# Antibody mutants against 4-carboxymethyl-4-methylbutenolide mutase

The target was 4-carboxymethyl-4-methylbutenolide mutase from Pseudomonas reinekei: MIRILYLLVKPESMSHEQFRKECVVHFQMSAGMPGLHKYEVRLVAGNPTDTHVPYLDVGRIDAIGECWFASEEQYQVYMESDIRKAWFEHGKYFIGQLKPFVTEELV

The starting antibody Fv, numbered sequentially along each chain, was: VH: QVQLVQSGAEVKKPGASVKVSCKASGYTFTDAVIHWVRQAPGQGLEWMGRIYADTGKTKYAPRLQDRVTMTRDTSTSTVYMELSSLRSEDTAVYYCARNGFMSFTFLYWGQGTTVTVSS VL: DVVMTQSPLSLPVTLGQPASISCKSSQSTDDFFVGIFLNWFQQRPGQSPRRLIYEASKRDSGVPDRFSGSGSGTDFTLKISRVEAEDVGVYYCMQSLSLPRTFGQGTRLEIK

All structures and outcomes here were computed predictions, and none was checked by experiment.

## 1. Heavy-chain F101Y

Heavy-chain F101Y left predicted binding about unchanged. In CDR-H3, the phenylalanine had rested against target E72 and V102. Tyrosine kept the first contact and exchanged the second for target I2, with no evident benefit from its hydroxyl. The starting design remained the parent.

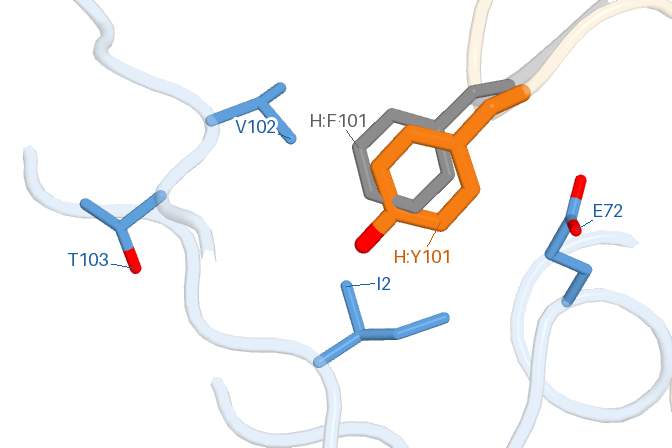
Heavy-chain F101Y, with the old side chain gray, the new one orange and target I2, E72 and V102 blue. Dashes in these pictures mark polar contacts in a single prediction; the discussion ignores those that don't recur across predictions.

## 2. Heavy-chain Y52L, D54K, T55A and F101Y

Together, heavy-chain Y52L, D54K, T55A and F101Y ranked level with the parent and were not kept. In CDR-H2, leucine gave up contacts with target V77 and E80, lysine removed a negative charge beside target E73, and alanine added a backbone hydrogen bond to that glutamate. Tyrosine again lost target V102. Gains and losses may have cancelled.

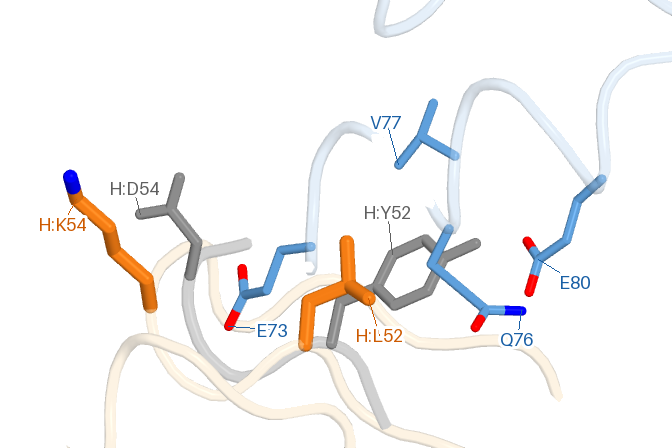
Heavy-chain Y52L and D54K with target E73, V77 and E80.

## 3. Heavy-chain N99S, F101R and M102L with light-chain F33Q

Heavy-chain N99S, F101R and M102L with light-chain F33Q caused a large predicted loss and were discarded. The mutant could not be placed reliably on the target, so its contacts were unknown. In the parent, light-chain F33 had met target F88, G91, I95 and L98, and heavy-chain F101 had met target E72 and V102. Replacing both rings with polar groups plausibly cost hydrophobic packing, although no single mutation could be blamed.

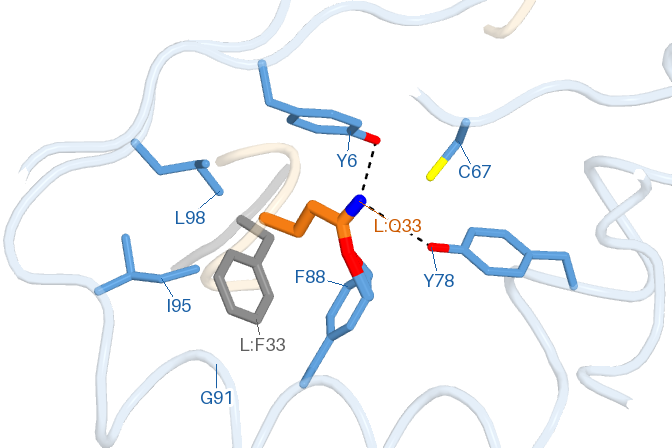
Light-chain F33Q with target F88, G91, I95 and L98.

## 4. Light-chain V34W

Light-chain V34W underperformed in silico, so valine stayed. This CDR-L1 residue had touched target M79. Tryptophan also reached target I4, Y75, P100 and V102 and hydrogen-bonded to Y75. The richer contacts did not explain the loss, though the bulky ring may have been hard to accommodate.

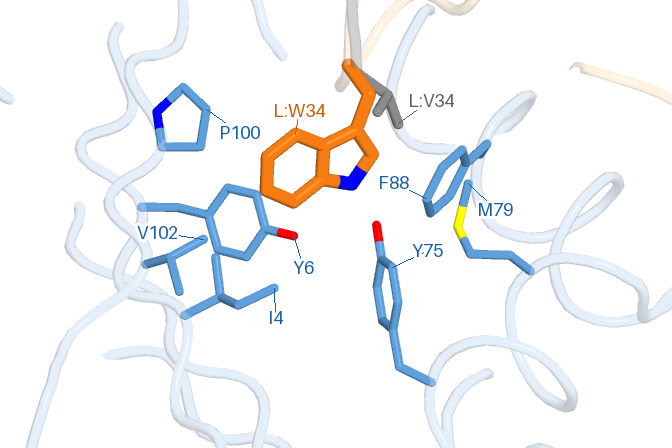
Light-chain V34W with target I4, Y75, M79, P100 and V102.

## 5. Heavy-chain Y52L

Predicted affinity rose with heavy-chain Y52L alone, and this mutant became the parent. Leucine stayed against target E73 but lost the tyrosine's packing with V77 and hydrogen bond to E80. Heavy-chain K59 now formed a salt bridge with target E80, suggesting that the smaller residue let this acidic helix find a charged partner.

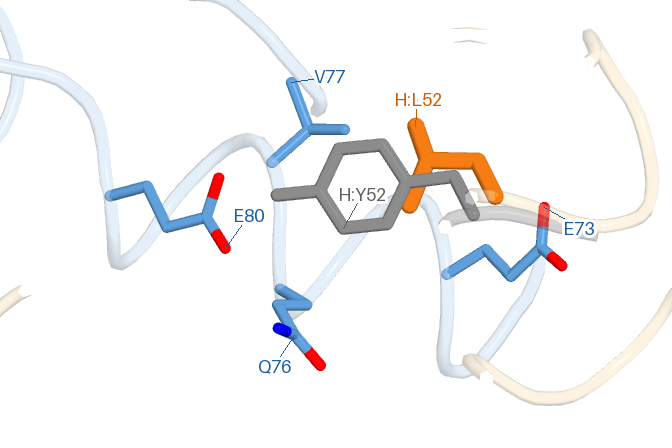
Heavy-chain Y52L with target E73, V77 and E80.

## 6. Heavy-chain A32Y

Heavy-chain A32Y brought a predicted gain and was carried forward. In CDR-H1, alanine had only grazed target E73, whereas tyrosine lay against target E72. Heavy-chain M102 also gained packing with target E72 and V102. The closer fit apparently outweighed the loss of a salt bridge between heavy-chain R98 and target E72.

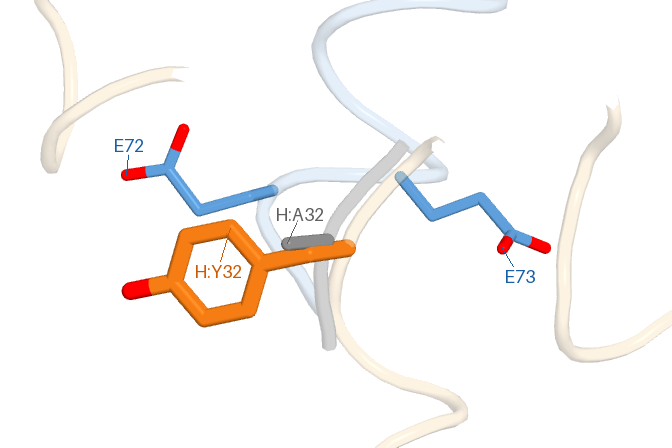
Heavy-chain A32Y with target E72 and E73.

## 7. Heavy-chain M102L and F104S

Pairing heavy-chain M102L with F104S made little difference to the ranking, and the parent stood. Leucine preserved most of the methionine's contacts. Serine lost the ring's packing against target Y75, Q76 and M79, but a new backbone hydrogen bond from heavy-chain S103 to target Q76 may have compensated.

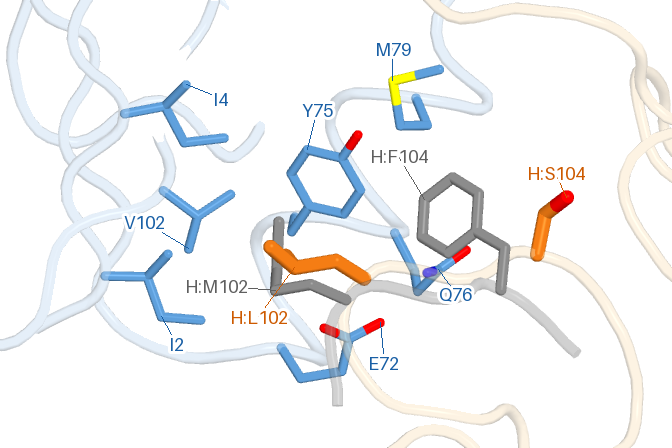
Heavy-chain M102L and F104S with target I2, Y75, Q76 and M79.

## 8. Heavy-chain M102L

On its own, heavy-chain M102L was neutral in silico and was not adopted. Leucine lost packing with target E72 but kept the backbone hydrogen bond to it, along with contacts to target I2, Y75 and V102. Either nonpolar side chain seemed to suit this patch.

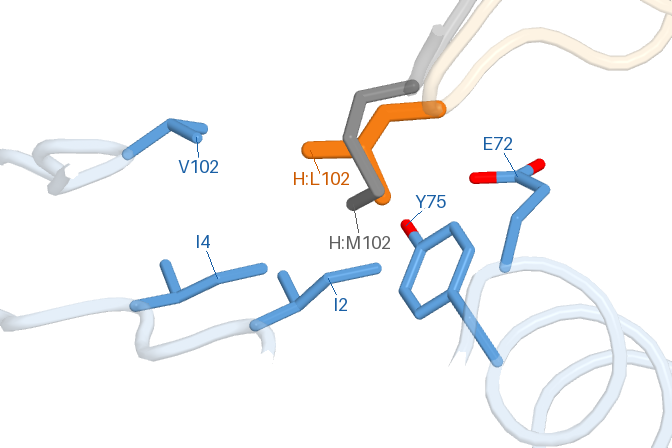
Heavy-chain M102L with target I2, E72, Y75 and V102.

## 9. Light-chain D31E

Predicted affinity held steady with light-chain D31E, leaving the parent in place. The longer acid kept the contact with target F88 and formed a salt bridge with target R84. Neighbouring light-chain F32 lost target I95 and L98, perhaps offsetting the new charge pair.

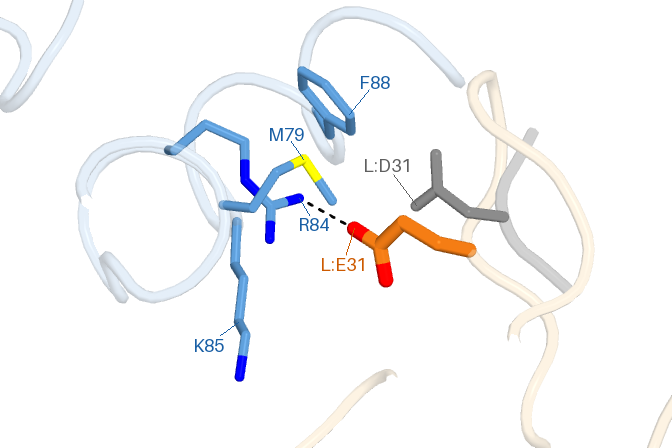
Light-chain D31E with target R84 and F88.

## 10. Heavy-chain D54G and M102L with light-chain D31E and S98E

Heavy-chain D54G and M102L with light-chain D31E and S98E ranked alongside the parent and were set aside. Glycine removed a like charge near target E73, and light-chain E31 and E98 paired with target R84 and K85, respectively. Leucine kept most contacts, but heavy-chain F101 lost target E72 and V102. Better charge matching thus brought no net predicted advantage.

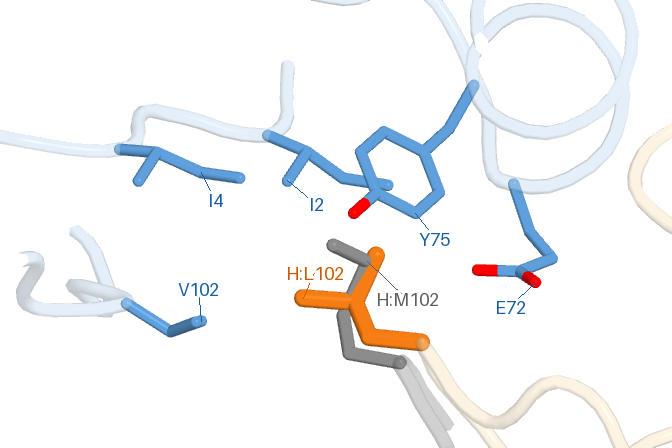
Heavy-chain M102L with target I2, E72, Y75 and V102.

## 11. Heavy-chain F104T

Heavy-chain F104T was predicted neither to improve nor to impair binding, and the parent was retained. Threonine made no lasting contact where the ring had covered target Y75, Q76 and M79. Adjacent heavy-chain S103 may have filled in, touching target Y75 and hydrogen-bonding to target E72 and Q76.

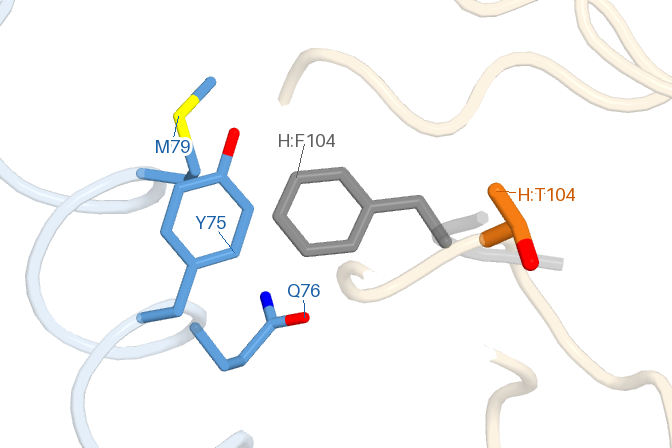
Heavy-chain F104T with target Y75, Q76 and M79.

## 12. Light-chain L97Y

The ranking scarcely moved with light-chain L97Y, which was not kept. In CDR-L3, leucine had lacked a stable partner, while tyrosine gained packing and a backbone hydrogen bond with target K85. Losses elsewhere, including the salt bridge from heavy-chain K59 to target E80, may have balanced this.

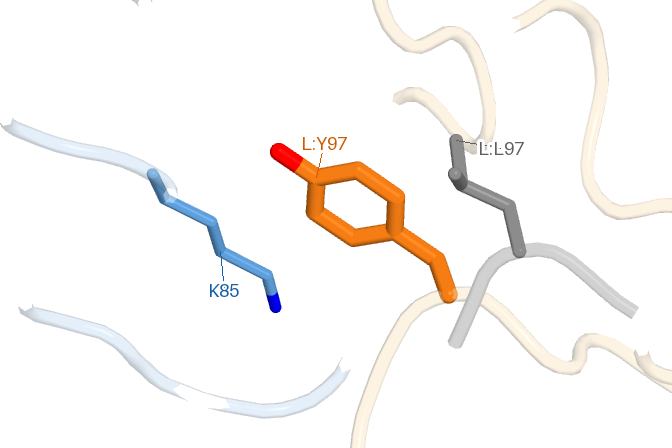
Light-chain L97Y with target K85.

## 13. Heavy-chain T55E and M102L with light-chain D31E and L97Y

Heavy-chain T55E and M102L with light-chain D31E and L97Y slightly outperformed the parent in silico, and all four were carried forward. Heavy-chain E55 hydrogen-bonded to target Q74, where threonine had only brushed E73, and heavy-chain L102 held the nonpolar patch. Light-chain E31 paired with target R84, and light-chain Y97 engaged target K85. Three of these mutations had been neutral singly, but T55E was never tested alone, so the gain could have come from it or from the combination.

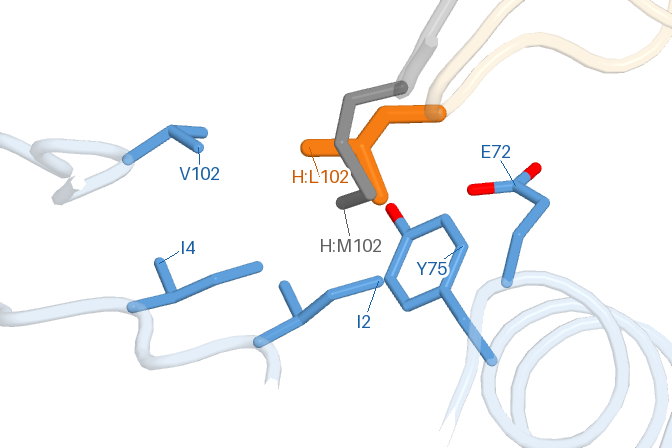
Heavy-chain M102L with target I2, E72, Y75 and V102.

## 14. Heavy-chain E55H, K59W and F104H with light-chain F32E

Heavy-chain E55H, K59W and F104H with light-chain F32E produced no clear predicted change and were dropped. The heavy-chain mutations respectively removed the hydrogen bond to target Q74, the salt bridge to E80 and the packing around Y75. Light-chain E32 still touched target K92. A new salt bridge from light-chain R101 to target E80 possibly made up some of the deficit.

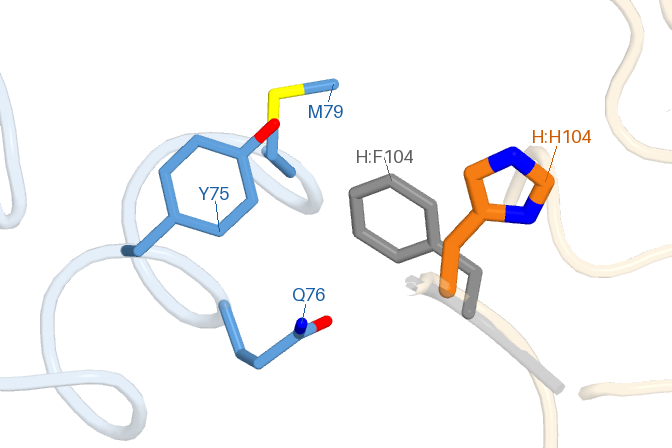
Heavy-chain F104H with target Y75, Q76 and M79.

## 15. Heavy-chain F104T

In the current parent, heavy-chain F104T again ranked about the same and was not retained. The ring's contacts disappeared as before. This time heavy-chain H35 hydrogen-bonded to target Q76 as heavy-chain S103 let go, suggesting that the glutamine could accept alternative partners.

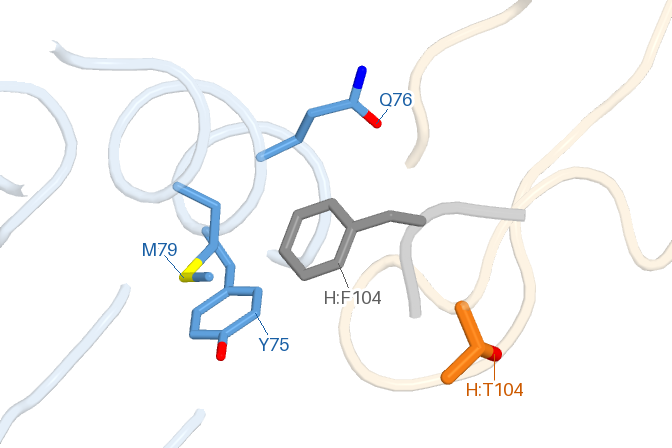
Heavy-chain F104T with target Y75, Q76 and M79.

## 16. Heavy-chain N99P and F104T

Heavy-chain N99P with F104T ranked slightly better, and both were kept. Proline gave up the asparagine's hydrogen bond to target Q76, and threonine only skimmed target Q76 and M79. Heavy-chain F101 shifted from target I2 to E72 and V102, while light-chain F37 reached target M79. Since F104T alone had been neutral, proline probably helped in this setting, perhaps by restraining CDR-H3.

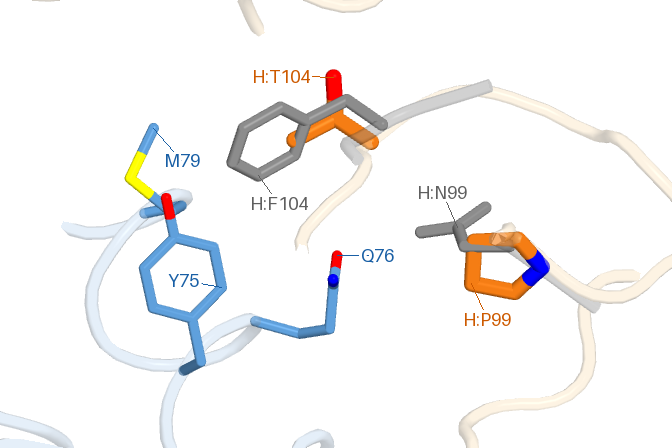
Heavy-chain F104T and N99P with target Y75, Q76 and M79.

## The resulting design and the target's preferences

Mutant 16 was the best overall and ranked far better than the start in silico. It carried heavy-chain A32Y, Y52L, T55E, N99P, M102L and F104T, with light-chain D31E and L97Y.

Its sequence was: VH: QVQLVQSGAEVKKPGASVKVSCKASGYTFTDYVIHWVRQAPGQGLEWMGRILADEGKTKYAPRLQDRVTMTRDTSTSTVYMELSSLRSEDTAVYYCARPGFLSTTFLYWGQGTTVTVSS VL: DVVMTQSPLSLPVTLGQPASISCKSSQSTDEFFVGIFLNWFQQRPGQSPRRLIYEASKRDSGVPDRFSGSGSGTDFTLKISRVEAEDVGVYYCMQSYSLPRTFGQGTRLEIK

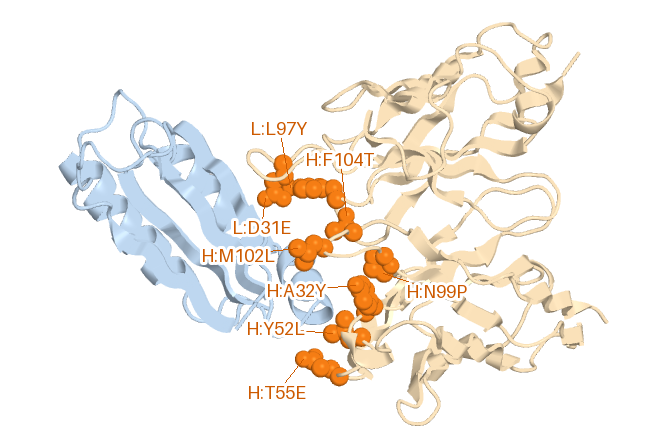
The final complex, with the target pale blue, the binder pale orange and side chains that differ from the start as orange spheres.

The predictions most clearly favored an aromatic ring at heavy-chain 32 against target E72, and leucine in place of tyrosine at heavy-chain 52 against target E73 and V77. Along that acidic helix, heavy-chain R50 supplied a positive charge for target E80, and heavy-chain A53, D54, L102 and S103 made backbone hydrogen bonds. Hydrophobic packing came from an aromatic residue at heavy-chain 101 and leucine or methionine at 102 around target V102, and from light-chain F33 against target I95 and L98.

Smaller predicted gains came only in combinations. One included glutamates at heavy-chain 55 and light-chain 31 and tyrosine at light-chain 97, facing target Q74, R84 and K85, respectively. The other paired heavy-chain P99 with threonine at 104, a position that needed no ring.

The predictions argued against tryptophan at light-chain 34 and against the combination that made heavy-chain 101 and light-chain 33 polar. They favored preserving the hydrophobic patches, and an extra contact or salt bridge alone was often not enough to improve the ranking.